# Interface substitutions in a nanobody modelled against YozA

The site on YozA, a protein from Chloroflexota, is a largely helical surface where leucines lie among histidines and charged side chains, most of them basic. A binder must cover the nonpolar parts without leaving charges or hydrogen-bonding groups buried and unpaired.

Target sequence: MMVKEEVNPNLSFEDAERMATTFKGLADPTRLKILAVLLQGDACVSELAERVQISQSAVSHQLRLLRHLRFVSARREGQQIIYHIDDEHIEDLFMQAYAHGKHMESVAEER

Starting nanobody (VHH) sequence: EVQLVESGGGLVQAGGSLRLSCVASGISIKNSVLAWYRQPPGNERDWVATIGDGDIDYADSVKGRFTVSRDNAKNTLYLQMNSLEPEDTATYYCWDDLAKIWGQGTLVTVSS

Backbone model:
């Protein structure tokens, strides 16, 4: 049984703008590939660069942006900085977008 | 038309100061994550600073010398550069993350 949260039927412009910011922040294929890796476990810049197949500077660029958007957090472990997703809502949005994409792929293949 | 236009670059002696501006048009910088990058001659583009919603990060090489700020009413991102060194010579670019666009760059030359 799903827990239903109340949504104001007259969504305010401020709330809509905040929601739009969240979706714009996620709308990047490279960023989504980084998030996919982080969903499976915490990682440092070098691990992310290897798995996503981009430079460490490009990964660092994305992680700084994701941290400022508050989608990921960092912690220090010795001399390394380890990143993780610390917002369950961002994880849920990713998973729903992924599931939706797989559904649309299945519909197209049935034609 | 959506664009970012940097200005304020030029030739300055070591120890001097410059203030760069990045004016956005066609989009609002409000709520966006903004950054400064620089590309030294013959080298790769390097990160300088990032400013989000209240959070600011700087590259170690510029901490204490550079200050990033934003003025949402003027739709402008700033970079105040103090105690400039020849190693700061580069083309400086601004980036708007939500719009996914770069500016054209402004050249800063620091002579010894």
């Amino acid at each position: 049984m799903m827990v239903k949260e109340e949504v104001n039927p007259n969504l305010s412009f401020e709330d809509a703008e905040r929601m739009a910011t969240t979706f714009k922040g996620l709308a990047d294929p490279t960023r989504l590939k980084i998030l996919a890796v982080l969903l499976q476990g915490d990682a440092c810049v070098s691990e992310l660069a290897e798995r996503v197949q981009i430079s460490q500077s490009a990964v660092s660029h994305q992680l700084r942006l994701l941290r400022h958007l508050r989608f990921v957090s960092a912690r220090r472990e010795g001399q390394q900085i380890i990143y993780h997703i610390d917002d369950e809502h961002i994880e849920d949005l990713f998973m729903q977008a992924y599931a939706h994409g797989k559904h649309m792929e299945s519909v197209a293949e049935e034609r | 038309e959506v664009q970012l236009v940097e200005s304020g670059g030029g030739l300055v002696q070591a120890g001097g100061s410059l203030r760069l501006s990045c004016v956005a048009s066609g989009i609002s910088i409000k709520n966006s994550v903004l950054a400064w990058y620089r590309q030294p001659p013959g080298n790769e583009r390097d990160w300088v600073a990032t400013i989000g919603d209240g959070d600011i990060d700087y590259a170690d090489s510029v901490k204490g010398r550079f200050t990033v700020s934003r003025d949402n009413a003027k739709n402008t991102l700033y970079l105040q550069m103090n105690s400039l060194e020849p190693e700061d010579t580069a083309t400086y670019y601004c980036w708007d993350d939500l719009a996914k666009i770069w500016g054209q760059g402004t050249l800063v030359t620091v002579s010894s």

All structures were computed, and every binding outcome is a prediction drawn from a modelled interface, not a measurement. Numbering is sequential along each chain and follows no antibody scheme. Substitutions were always in the binder, and each mutant was built from and compared with the incumbent, the best design up to that point.

## 1. I51Q/G52Q/D55Q

In CDR2, I51 grazed target H68, the backbones of G52 and D55 hydrogen-bonded to that histidine, and D55 formed a salt bridge with target R70. With glutamine at all three positions, predicted binding showed a large loss relative to the incumbent. No reliable binding mode emerged. Crowding at the former glycine or loss of the acid could have been responsible.

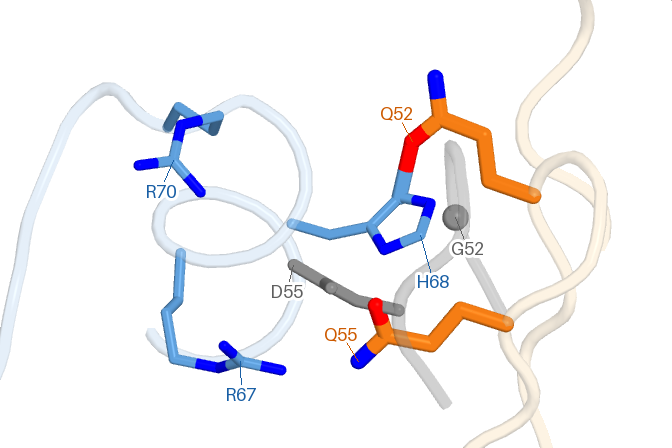
G52Q and D55Q near target R67, H68 and R70, with old side chains gray, new ones orange and target residues blue. The close-ups each come from a single predicted structure, whose polar contacts are dashed; the text goes by what most predictions agree on, which may be fewer bonds.

## 2. K30R/L98W

K30 in CDR1 brushed target E17, and L98 in CDR3 rested against target T21 and K24. The K30R/L98W mutant was predicted to perform on par with the incumbent and was not retained. W98 kept the leucine's contacts and added a backbone hydrogen bond to target K24. R30 found no lasting partner, although binder N31 bonded to target E17. These gains may have been offset as binder V33 left target L65 and binder D55 lost its bond to target H68.

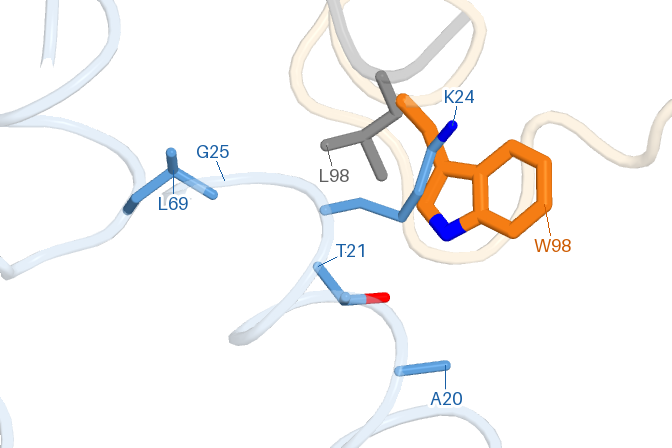
L98W beside target T21, K24, G25 and L69.

## 3. N31K/D57Y

N31 in CDR1 lightly contacted target E17 and T21, while D57 in CDR2 paired with target R67 and hydrogen-bonded to target H68. After N31K/D57Y, the complex was expected to form far less readily, and the binder could not be placed with confidence. Tyrosine removed a negative charge beside an arginine, and lysine added a positive one near a largely basic surface; either may have hurt.

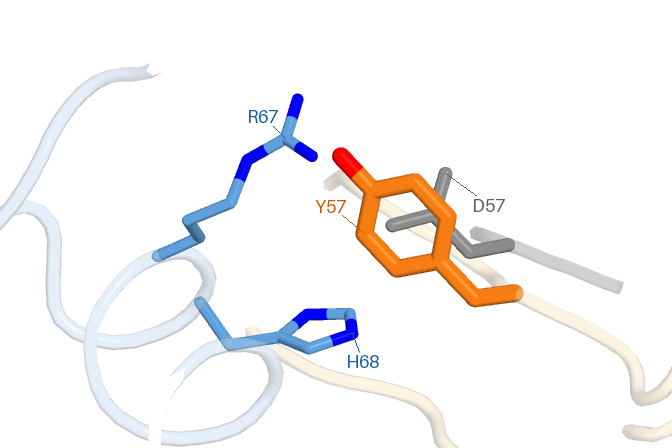
D57Y beside target R67 and H68.

## 4. V33G/G52N/D57M

V33 in CDR1 lay against target L65, H68 and L69, G52 and D57 bonded to target H68, and D57 also paired with target R67. For V33G/G52N/D57M, computed binding fell far below that of the incumbent, with no dependable docking arrangement. The mutant stripped away a hydrophobic contact, filled the space beside the glycine and removed an acid, so no single cause could be assigned.

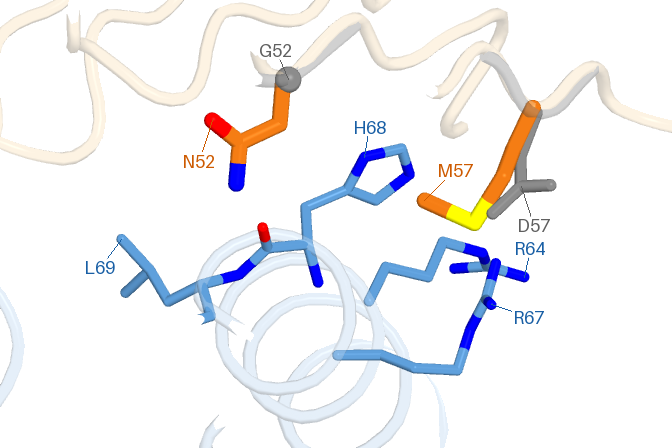
G52N and D57M laid onto the earlier design's pose, near target R64, R67, H68 and L69.

## 5. W95F/K100M

In CDR3, W95 lay against target H61, and K100 sat close to the like charge of target R31. The W95F/K100M mutant performed about as well as the incumbent in the prediction and was set aside. The smaller F95 only skimmed H61, and M100 had no persistent contact. Binder Y37 lost its packing with H61, while binder D97 exchanged its salt bridge to target R31 for a hydrogen bond to H61. Relief of repulsion may have balanced the poorer packing.

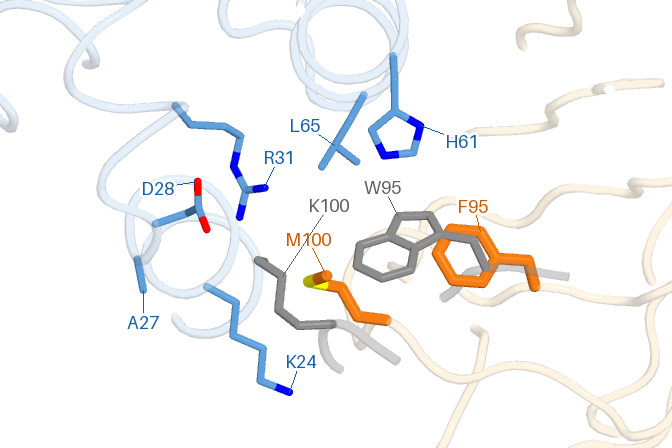
W95F and K100M with target D28, R31, H61 and L65.

## 6. D57S/L98V/K100Y

D57 engaged target R67 and H68, L98 covered target T21 and K24, and K100 neighboured target R31. With D57S/L98V/K100Y, the complex was predicted to form much less readily, and its geometry was uncertain. Any benefit from removing the lysine's charge was apparently outweighed, perhaps by the missing acid or the shorter reach of valine.

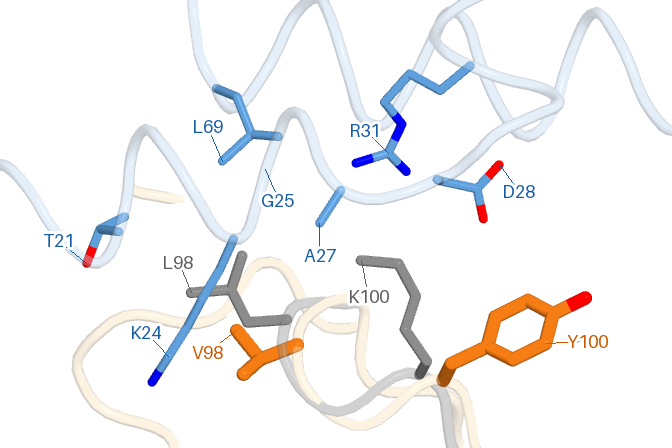
L98V and K100Y laid onto the earlier design's pose, near target T21, K24, D28 and R31.

## 7. V33A/I51M/L98V

V33 contacted target L65, H68 and L69, I51 was marginal to target H68, and L98 met target T21 and K24. Modelled binding of V33A/I51M/L98V showed a severe loss against the incumbent, and no trustworthy pose was found. Two nonpolar side chains shrank together, plausibly leaving the target's hydrophobic patch poorly covered.

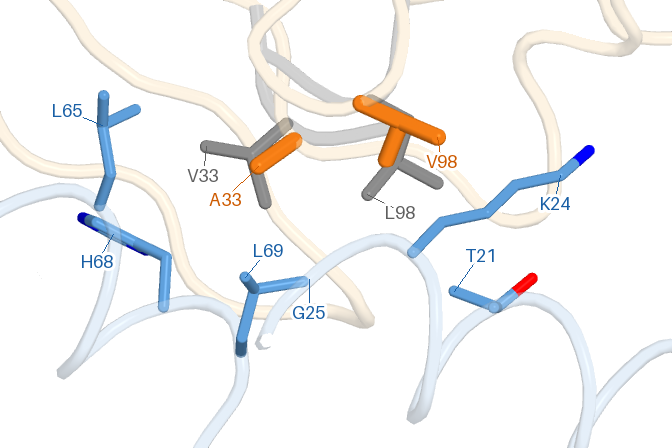
V33A and L98V near target T21, K24, L65, H68 and L69.

## 8. D57E/D97Y/L98F

D57 engaged target R67 and H68, D97 in CDR3 paired with target R31 and lay against target L65, and L98 met target T21 and K24. The D57E/D97Y/L98F mutant was predicted to match the incumbent, which stayed in place.

Y97 covered target H61 and L65 and hydrogen-bonded to H61, including its backbone. F98 extended the leucine's contacts to target L65 and L69, and binder K100 bonded to the backbone of target A27 and paired with target D28. However, E57 held no steady contact, binder G52 and D55 lost their bonds to target H68, and binder V33 left L69. Gains in CDR3 seemed to cancel losses around CDR2.

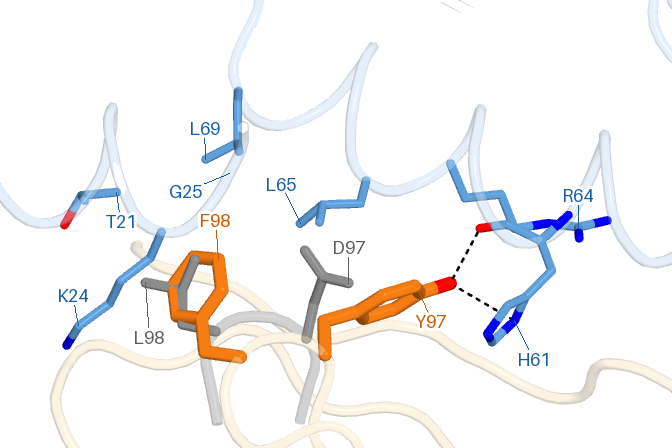
D97Y and L98F with target T21, K24, H61, L65 and L69.

## 9. D53N/D57P

D53 in CDR2 just reached target R70, and D57 engaged target R67 and H68. After D53N/D57P, the complex was expected to form far less readily, and no credible pose remained. Both acids were neutralized beside target arginines, and proline may also have distorted the backbone.

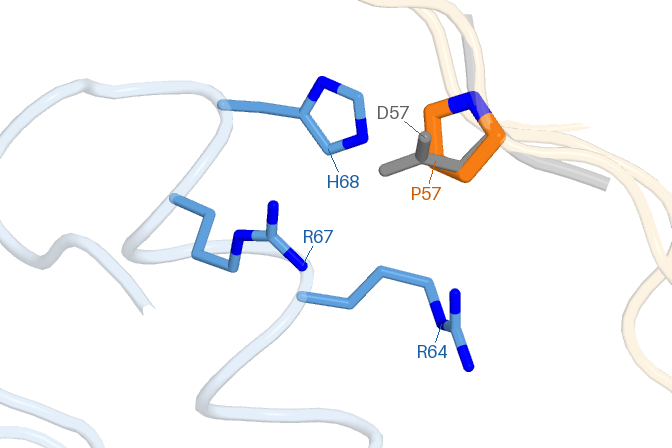
D57P near target R64, R67 and H68.

## 10. N31S/T50Y

N31 grazed target E17 and T21, and T50 in CDR2 sat against target H68. Predicted binding of N31S/T50Y was a clear loss relative to the incumbent, with the binder's placement unresolved. Tyrosine may have been too large for the space beside H68, although the serine could also have contributed.

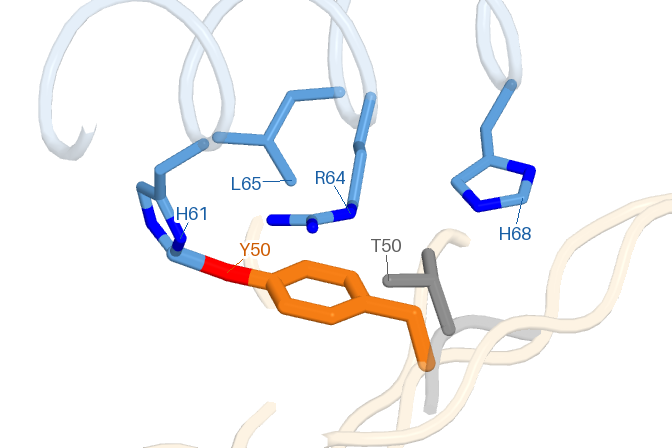
T50Y near target H61, R64, L65 and H68.

## 11. D53N/W95Y

D53 was marginal to target R70, and W95 lay against target H61. The D53N/W95Y mutant was computed to perform on par with the incumbent and was not adopted. N53 still skimmed R70, and Y95 preserved the packing with H61, suggesting that another aromatic ring could serve there. The tolerance of D53N here made D57P the likelier cause of the loss in mutant 9.

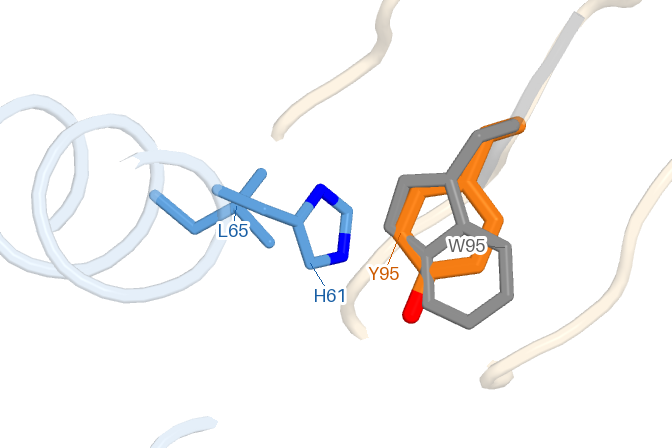
W95Y beside target H61 and L65.

## 12. D53E/D97F/L98W

D53 brushed target R70, D97 engaged target R31 and L65, and L98 covered target T21 and K24. With D53E/D97F/L98W, the complex was predicted to form more readily, and this mutant became the incumbent.

F97 lay against target H61 and L65, W98 spanned target K24, G25 and L65, and E53 had no stable partner. Elsewhere in the binder, N31 bonded to target E17, K100 paired with target D28, and framework W102 met H61. The salt bridges from positions 97 and 57 disappeared, as did the contacts of binder V33 with target L69 and binder D55 with target H68.

Aromatic cover of the nonpolar patch probably outweighed these losses, particularly since burying aspartate against leucine is costly. L98W had brought no net gain in mutant 2, so its partners here likely mattered.

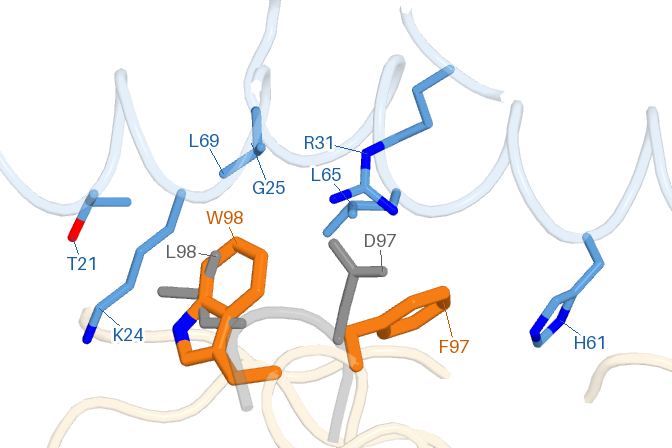
D97F and L98W with target K24, G25, R31, H61 and L65.

## 13. K30R/I51Y

K30 now had no regular target contact, and I51 grazed target H68. Modelled binding of K30R/I51Y showed a gain over the incumbent, and both substitutions were carried forward. Neither new side chain explained this directly, as R30 remained unpaired and Y51 only brushed H68. Binder E53, however, now lay against target T21 and hydrogen-bonded to it, possibly through a shift in CDR2.

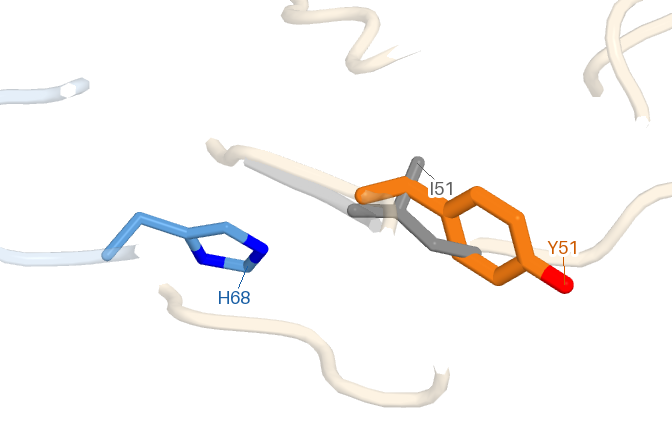
I51Y beside target H68.

## 14. V33L/D55Y

V33 contacted target L65, and D55 formed a salt bridge with target R70. The V33L/D55Y mutant was predicted to perform far worse than the incumbent and gave no convincing complex. Tyrosine could not replace the charge pair, and leucine may have overfilled the space at position 33.

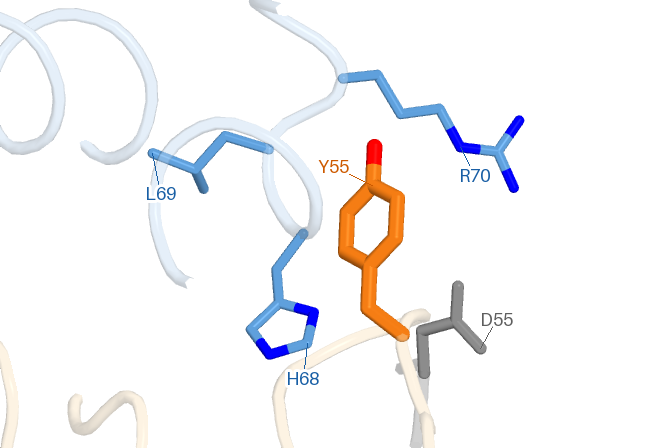
D55Y near target H68, L69 and R70.

## 15. N31T/I56V

N31 by now only skimmed target E17, and I56 in CDR2 was marginal to target H68. After N31T/I56V, the complex was expected to form more readily, and this mutant replaced the incumbent. T31 lightly touched target E17 and K24, and V56 stayed peripheral to H68. Binder R30 gained a salt bridge with E17, which may account for the improvement, though neither substitution was tested alone.

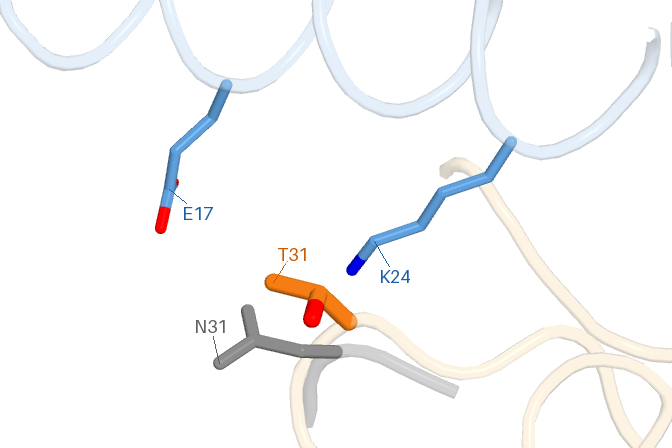
N31T near target E17 and K24.

## 16. V56L/K100R

V56 grazed target H68, and K100 paired with target D28. For V56L/K100R, predicted binding was a large loss relative to the incumbent. R100 kept the salt bridge but approached the like charge of target R31, while L56 still only brushed H68. That histidine gained contacts with binder V33 and the backbones of G54 and D55 but lost its bond to G52, and binder E53 left target T21. Repulsion, the CDR2 rearrangement or both may have been responsible.

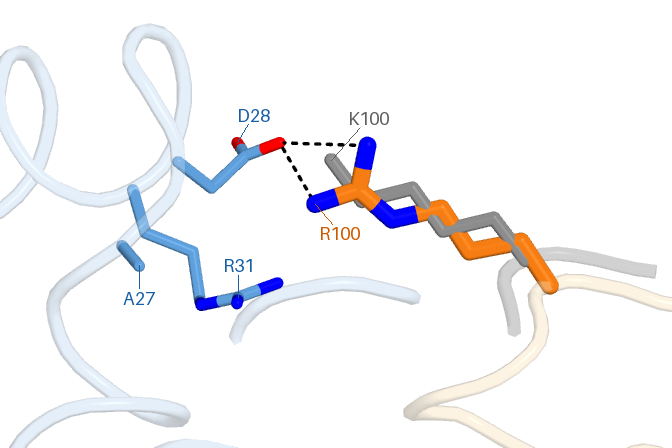
K100R with target A27, D28 and R31.

## 17. T50W/Y51V/E53S

T50 sat against target H68, Y51 brushed it, and E53 contacted and hydrogen-bonded to target T21. The T50W/Y51V/E53S mutant performed far worse than the incumbent in the prediction, with no well-defined binding mode. As in mutant 10, a large ring at position 50 may have crowded H68, but the changes at 51 and 53 could also have mattered.

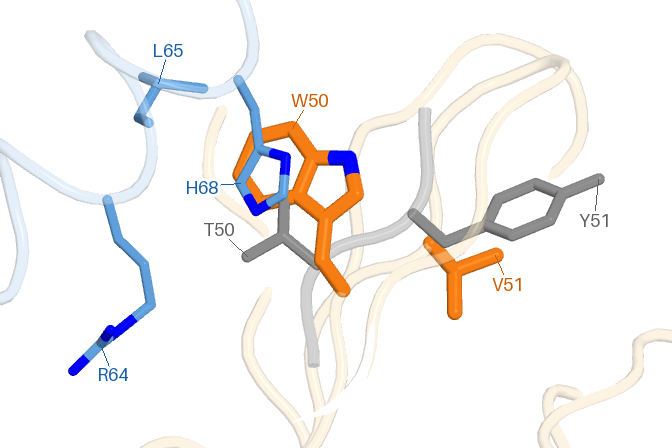
T50W and Y51V near target R64, L65 and H68.

## The final design and what the site favors

The best design was mutant 15, carrying K30R/N31T/I51Y/D53E/I56V/D97F/L98W. It was predicted to bind far better than the starting nanobody, through a confidently modelled interface.

Final sequence: EVQLVESGGGLVQAGGSLRLSCVASGISIRTSVLAWYRQPPGNERDWVATYGEGDVDYADSVKGRFTVSRDNAKNTLYLQMNSLEPEDTATYYCWDFWAKIWGQGTLVTVSS

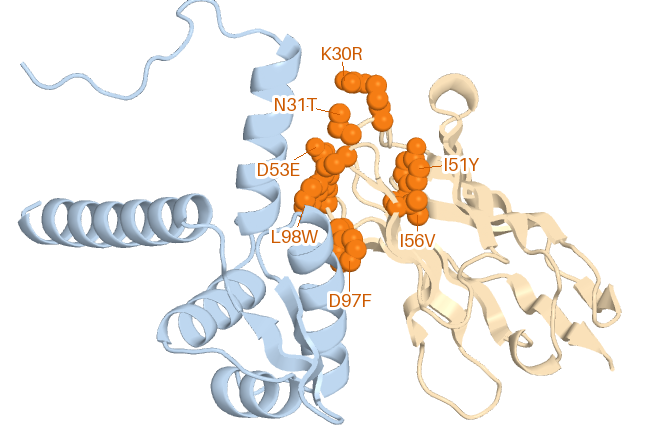
The whole final complex, with the target pale blue, the binder pale orange and side chains that differ from the start as orange spheres.

The predictions favored aromatic cover of target H61, L65, K24 and G25, supplied by binder W95, F97 and W98 together with framework Y37 and W102. Tyrosine was tolerated at 95. Binder V33 added contact with L65, and framework W47 lay against target R64. Around target H68, the models favored the compact binder residues T50 and G52 and an acid at 57, even after its salt bridge was gone. Polar contacts completed the interface, with binder R30, E53, D55 and K100 meeting target E17, T21, R70 and D28, respectively.

The predictions disfavored mutants with large rings at binder position 50, a side chain at 52, no acid at 55 or 57, a different size at 33, valine at 98, or leucine at 56 combined with arginine at 100. Every mutant carried several substitutions, so these preferences remain inferences from combinations.